# Designing a nanobody against a DUF507 domain-containing protein

Target, a DUF507 domain-containing protein from unclassified Nitrospirota: MKLSKERISFISKELVNKLIERKYVEPLIPKEQFVSRFEHIITDELMLEDKINQEVKELLKVYEKEIDKGDIDYSKMFNMIKNKLIKERGVVL

Starting nanobody, numbered sequentially rather than by an antibody scheme: QVQLQESGGGLVQAGGSLRLSCAASGTTVSTNPMGWYRQAPGKQREWVAGIFSSGSTYYADFVKGRFTISRDNAKNTVFLQMNSLKPEDTAVYYCNRLRLDLPGIELPWGKGTQVTVSS

Backbone model:
Amino acid sequence: MKLSKERISFISKELVNKLIERKYVEPLIPKEQFVSRFEHIITDELMLEDKINQEVKELLKVYEKEIDKGDIDYSKMFNMIKNKLIKERGVVL
Amino acid sequence: QVQLQESGGGLVQAGGSLRLSCAASGTTVSTNPMGWYRQAPGKQREWVAGIFSSGSTYYADFVKGRFTISRDNAKNTVFLQMNSLKPEDTAVYYCNRLRLDLPGIELPWGKGTQVTVSS
């Protein structure tokens, strides 16, 4: 994950404060629930790419012998698998 | 050398349940992505479910919440719990490491286990 939990919490709190200060939202629910919701959304989005990259690496292990033979470019294959996973949104081949 | 032995298949009535097992050797199910596939007579083998080393699970659309993939790392075994079975689920079921279908690359398959669902 490219941002720490502390930094995500800070960003979420700042966004909620600005939304309330500029009167884009009415505080009909506790501010802490609003902040927590943004924290989860931001965390989930940042972790999705890391999860996909890890899953691509696991799928590549199945082809280690073919990669070691030099018949397949690792970086080209990584990108091909990653694009397939992104397009299918978590469907495994 | 990877060896996979599927078991737990059988004859069951529609709406029933079965639990398939896959004993693996030559690969470690905790550190390799594993999956289930099936092949009905006259059809191509199709992916059913997968589990990554993280524990993340994925399912084909036709599963619709009826099947659950799991594993026991200590026994090096993968499972497929199949509930609410339909006649359309009749097939030979195979386990394997998760894979892309790449030209010129063939991975071994076990004998599979027959699942037959009667109406």

Every structure and outcome here is a computed prediction, unconfirmed by experiment.

## Round 1: L100P

Problem: Is the L100P variant predicted to bind more strongly or more weakly than the starting design?

Solution: More strongly, so L100P is kept. In CDR3, leucine touches target I81, K84 and L93. Proline instead meets L59, Y63 and I81, keeping the backbone hydrogen bond to Y63, and its ring may steady the loop. Binder Y58 also gains a hydrogen bond to target R89.

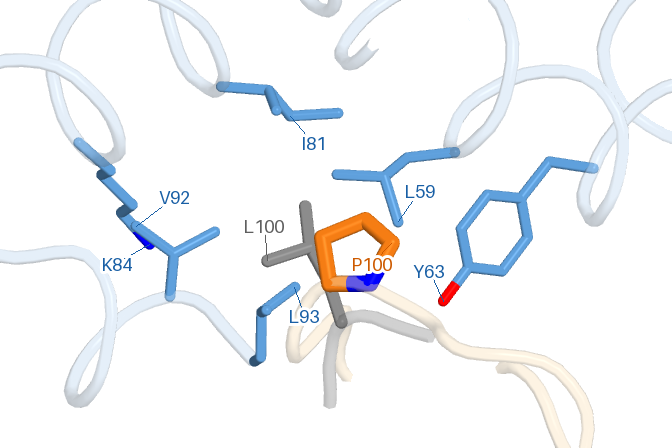
L100P beside target L59, Y63, I81 and K84, with the old side chain gray, the new one orange and target residues blue. Dashes in these pictures mark polar contacts in a single prediction; the discussion ignores those that don't recur across predictions.

## Round 2: F52S

Problem: In the model, does F52S tighten or loosen the complex?

Solution: It loosens it greatly. F52, in CDR2, lies against target E55, E58 and L59. Serine is probably too small and polar to cover that patch, and no reliable pose emerges.

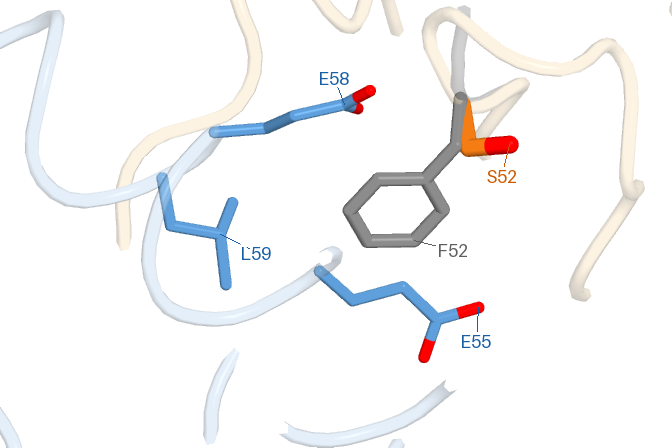
F52S overlaid on the earlier pose, with target E55, E58 and L59.

## Round 3: P33Y

Problem: How does P33Y alter the predicted interaction?

Solution: It enhances it, and P33Y is carried forward. This CDR1 proline touches only target E58. Tyrosine also reaches L59 and makes a backbone hydrogen bond to E58. The pose shifts: binder R99 forms a salt bridge with target E88, while P100 leaves L59 and Y63.

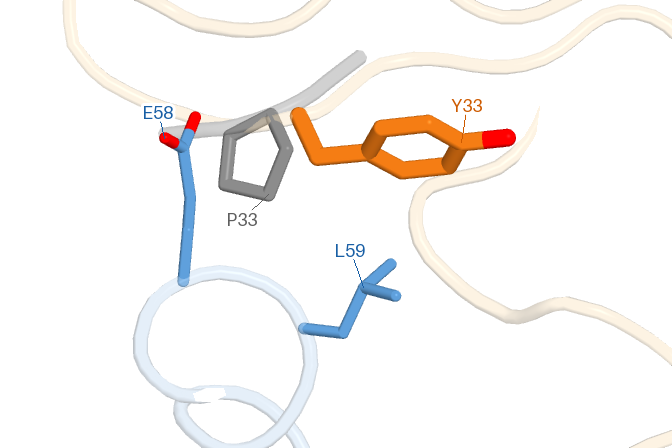
P33Y with target E58 and L59.

## Round 4: F52E+L107K

Problem: Is F52E+L107K expected to hold the target more firmly than the best design so far?

Solution: No, far less firmly, with no dependable pose. Glutamate would face the acidic target residues E55 and E58, while lysine replaces a CDR3 leucine resting on target V62. Either charge could be responsible.

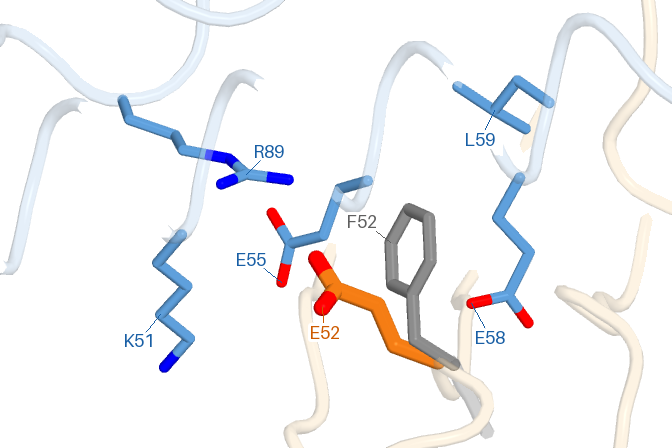
F52E overlaid on the earlier pose, near target E55, E58 and L59.

## Round 5: Y33G

Problem: Is Y33G a stronger or weaker predicted binder than the best design so far?

Solution: A much weaker one. Glycine keeps the backbone hydrogen bond to target E58 but loses the ring's packing against E58 and L59. The pose moves and binder R99 loses its salt bridge, suggesting that the ring helps position the nanobody.

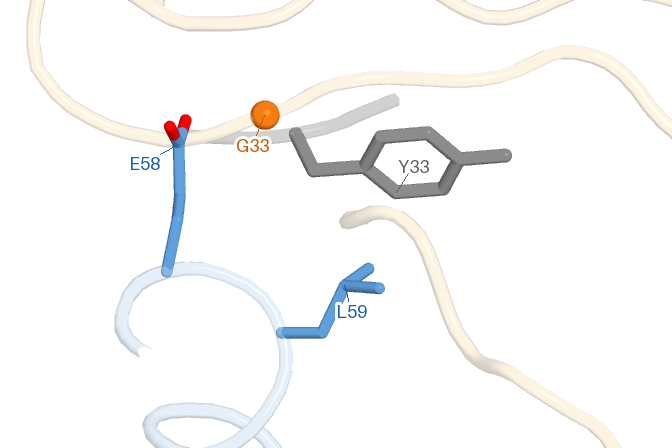
Y33G with target E58 and L59.

## Round 6: F52Y

Problem: Does F52Y tighten or loosen the modelled complex?

Solution: It loosens it sharply, leaving the pose uncertain. Tyrosine adds only a hydroxyl, so the site against target E55, E58 and L59 may lack room or a partner for that group.

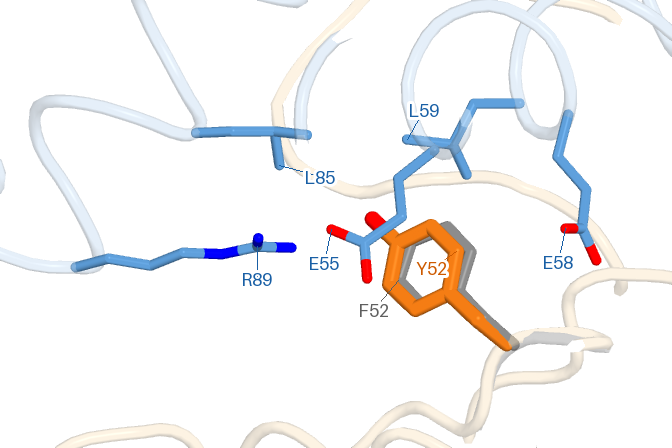
F52Y overlaid on the earlier pose, near target E55, E58 and L59.

## Round 7: F52Y+Y58R

Problem: What does F52Y+Y58R do to the computed interaction?

Solution: It greatly diminishes it, and no clear pose forms. Binder Y58, in CDR2, touches and hydrogen-bonds to target E55 and R89. Arginine might suit the first and repel the second, but F52Y alone already fares poorly, so its effect is unknown.

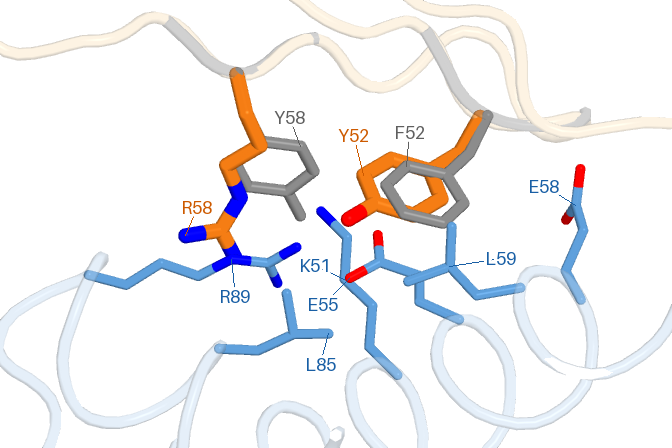
F52Y+Y58R overlaid on the earlier pose, near target E55, E58, L59 and R89.

## Round 8: F52P

Problem: Does F52P give a firmer predicted grip than the best design so far?

Solution: No, a far looser one, without a settled pose. Proline probably cannot span target E55, E58 and L59 as phenylalanine does, and it may distort CDR2.

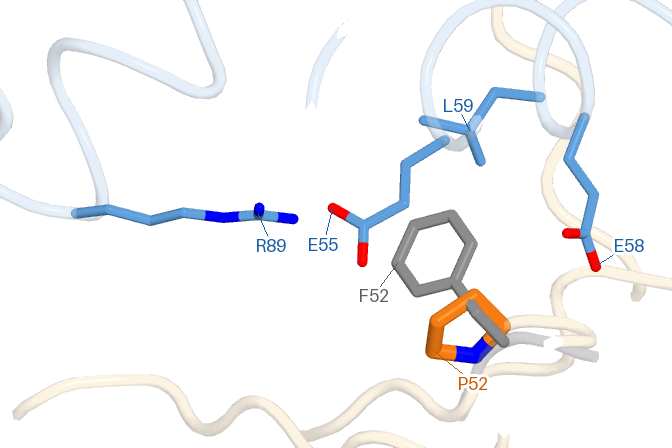
F52P overlaid on the earlier pose, near target E55, E58 and L59.

## Round 9: D101T

Problem: Which describes D101T in the prediction, stronger or weaker than the best design so far?

Solution: Much weaker. This CDR3 aspartate sits near the like charge of target E88, so removing it looks helpful, yet the model finds no reliable pose. The contacts do not explain this.

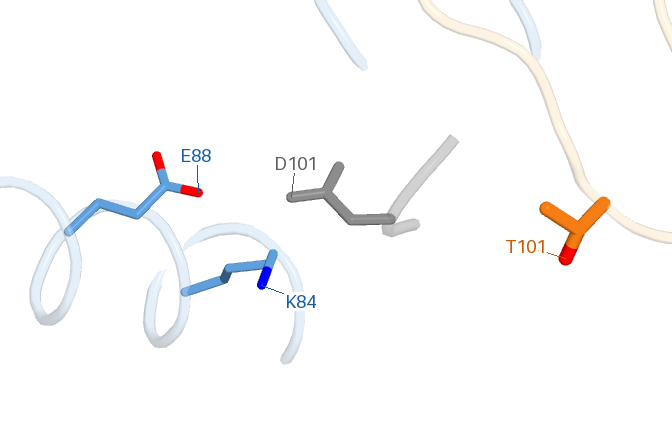
D101T overlaid on the earlier pose, with target K84 and E88.

## Round 10: P103T

Problem: Is the computed complex tighter or looser with P103T?

Solution: Far looser, with no trustworthy pose. P103, in CDR3, touches target M77 and M80, and its backbone hydrogen-bonds to Y63. Threonine, small and branched, may fit this largely nonpolar surface poorly.

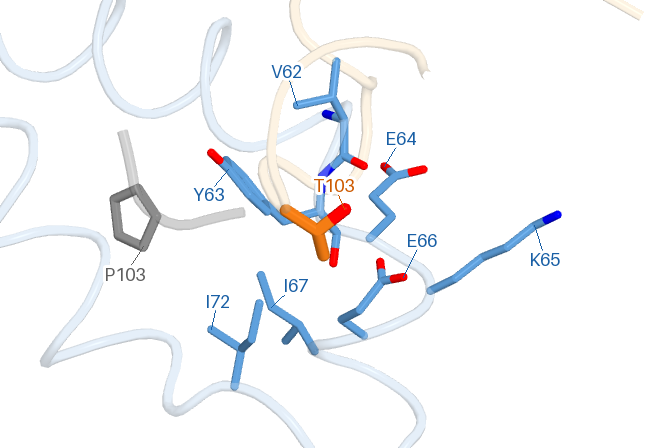
P103T overlaid on the earlier pose, near target V62, Y63 and I72.

## Round 11: F52R

Problem: How does F52R affect the modelled interaction?

Solution: It diminishes it severely, and the pose is unresolved. Arginine complements the charge of target E55 and E58, but phenylalanine probably uses their carbon stems, together with L59, as a nonpolar surface.

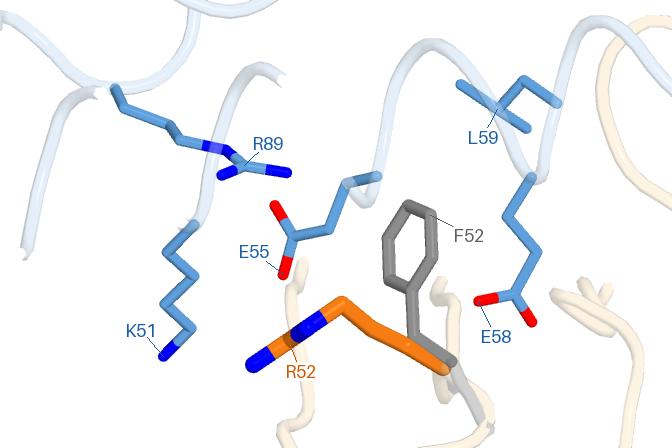
F52R overlaid on the earlier pose, near target E55, E58 and L59.

## Round 12: L98W

Problem: Should we expect L98W to bind more firmly than the best design so far?

Solution: No, it is predicted to bind far less firmly. L98, in CDR3, rests against target Y63. No convincing pose emerges with tryptophan, whose bulk may crowd the site.

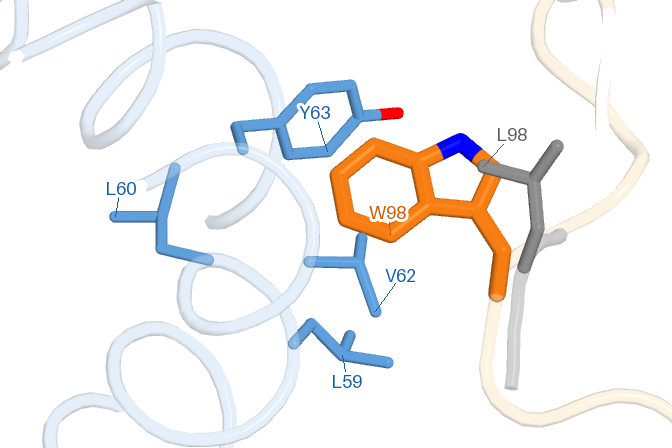
L98W overlaid on the earlier pose, near target L59, V62 and Y63.

## Round 13: Y33T

Problem: Does Y33T make a stronger or weaker predicted binder than the best design so far?

Solution: A far weaker one, with an uncertain pose. Threonine presumably cannot cover target E58 and L59 as tyrosine does, consistent with the glycine result.

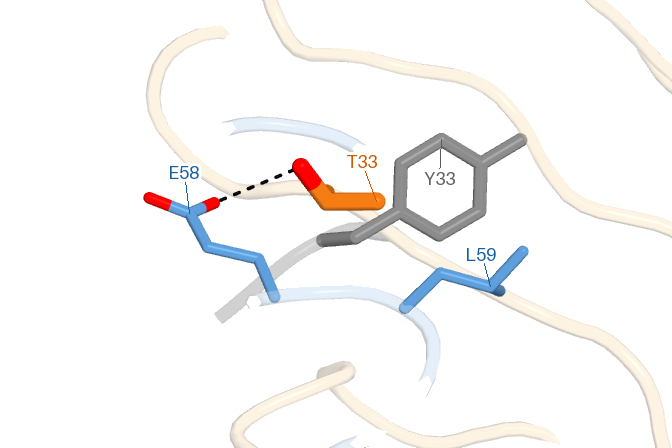
Y33T with target E58 and L59.

## Round 14: T31K+Y58E

Problem: In the model, does T31K+Y58E tighten or loosen the complex?

Solution: It loosens it greatly, and no dependable pose remains. The backbone of T31, in CDR1, hydrogen-bonds to target K61, which lysine might repel. Glutamate at binder position 58 removes the ring and could repel target E55. The two effects cannot be separated.

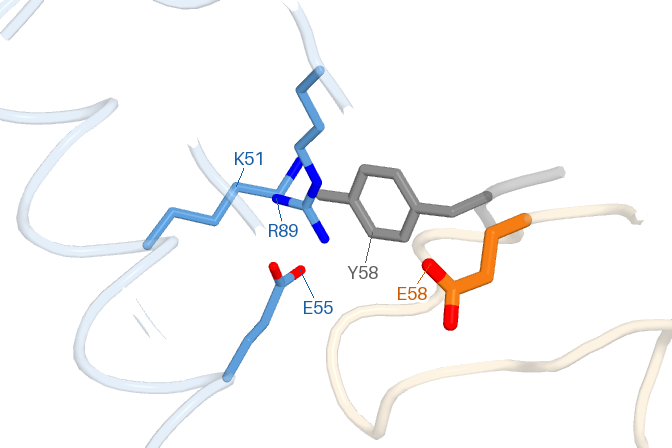
Y58E with target K51, E55 and R89.

## Round 15: T31R+Y58E

Problem: How does T31R+Y58E alter the predicted interaction?

Solution: It diminishes it greatly, again without a clear pose. Arginine also brings positive charge near target K61, and glutamate again replaces the ring against target E55 and R89. Neither change is isolated.

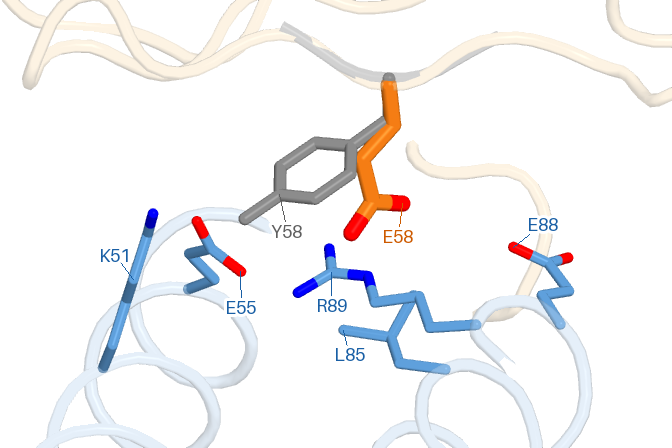
Y58E overlaid on the earlier pose, near target K51, E55 and R89.

## Round 16: L98G+P103H

Problem: Does L98G+P103H leave the target more firmly bound in the model than the best design so far does?

Solution: Yes, more firmly, and both changes are kept. Glycine gives up leucine's contact with target Y63 and only grazes L59. Histidine keeps proline's contact with target M77, leaves M80, and nestles against Y63 and I81, hydrogen-bonding to Y63. Binder L102 gains target L85 and a backbone hydrogen bond to K84, and binder D101 no longer crowds E88. Glycine may let the loop resettle, but the credit belongs to the pair.

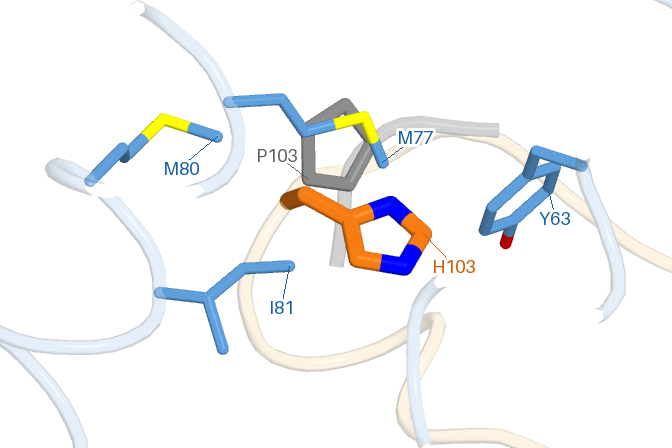
P103H with target Y63, M77, M80 and I81.

## Round 17: L107V

Problem: Is L107V predicted to be stronger or weaker than the best design so far?

Solution: Much weaker. L107 touches target V62 and Y63, whereas the shorter valine makes no lasting contact. The pose shifts, binder H103 loses target I81, and binder I105 loses its backbone hydrogen bond to Y63. Leucine's reach seems to matter.

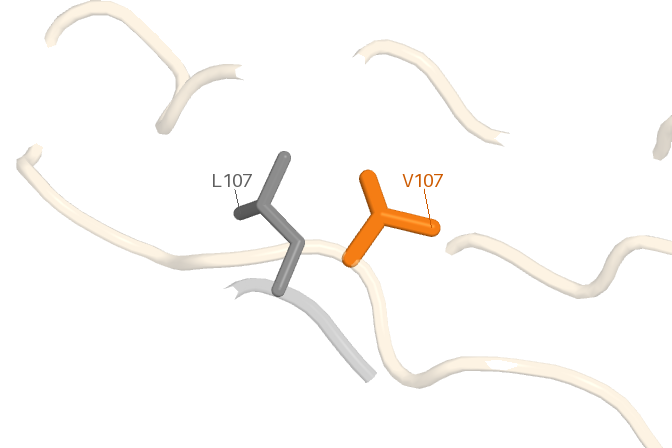
L107V, with the old binder overlaid on the new pose and no target residue near enough to draw.

## Round 18: R99H+L107F

Problem: Does R99H+L107F tighten or loosen the computed complex?

Solution: It loosens it greatly. In CDR3, histidine keeps arginine's contact with target L59 but loses the salt bridge to E88. Phenylalanine keeps target V62 but loses Y63. Binder L102 also gives up its hydrogen bond to target K84 and its contact with L85. Either change could contribute.

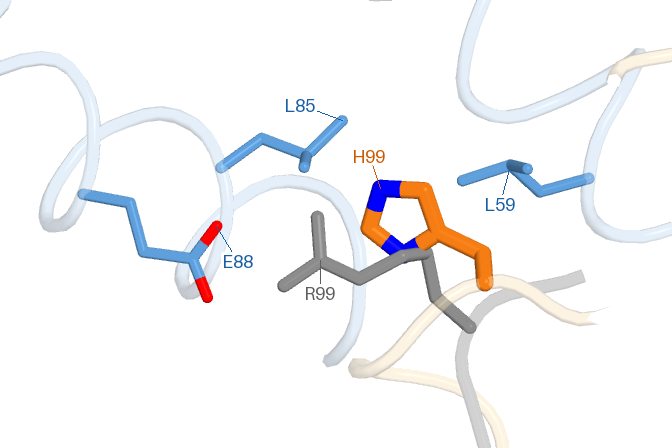
R99H with target L59, L85 and E88.

## Round 19: Y58N

Problem: What does Y58N do to the modelled interaction?

Solution: It diminishes it sharply, leaving no reliable pose. Asparagine can form hydrogen bonds, but probably lacks the reach and flat surface with which tyrosine engages both target E55 and R89.

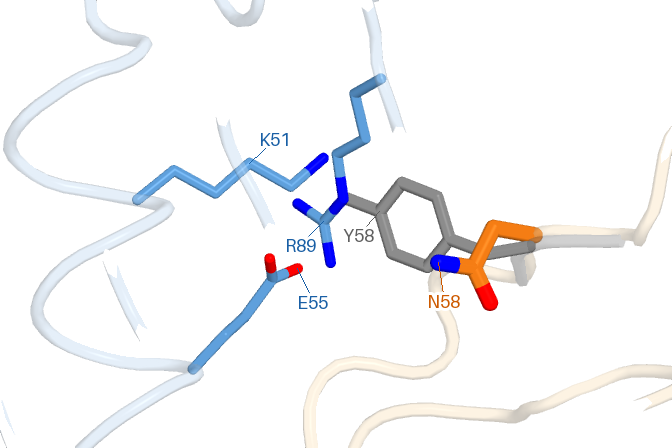
Y58N overlaid on the earlier pose, with target K51, E55 and R89.

## The resulting design

The best design overall comes from round 16 and carries P33Y+L98G+L100P+P103H. It is predicted to bind far better than the start, with a confidently modelled interface.

Its sequence: QVQLQESGGGLVQAGGSLRLSCAASGTTVSTNYMGWYRQAPGKQREWVAGIFSSGSTYYADFVKGRFTISRDNAKNTVFLQMNSLKPEDTAVYYCNRGRPDLHGIELPWGKGTQVTVSS

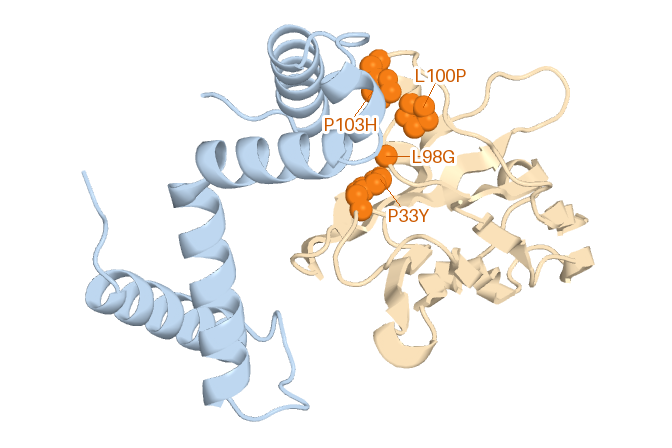
The final complex, with the target pale blue, the binder pale orange and side chains that differ from the start as orange spheres.

## What this target wants

The predictions favor aromatic rings against the helical target surface around E55, E58 and L59. Binder Y33 covers E58 and L59, F52 lies across all three, and Y58 bridges E55 and R89. Position 52 appears especially strict, rejecting even tyrosine.

In CDR3, they favor proline at 100, glycine at 98 paired with histidine at 103, and leucine at 107 to reach target V62 and Y63. Binder L102 and I105 add nonpolar contacts, and R99 pairs with target E88, though none of these three is tested alone.

The predictions argue against shrinking the rings at binder positions 33, 52 and 58, shortening L107, or placing tryptophan at 98 or threonine at 103. They also caution against designing by charge alone: both F52R and D101T look electrostatically sensible, yet both are predicted to weaken binding greatly.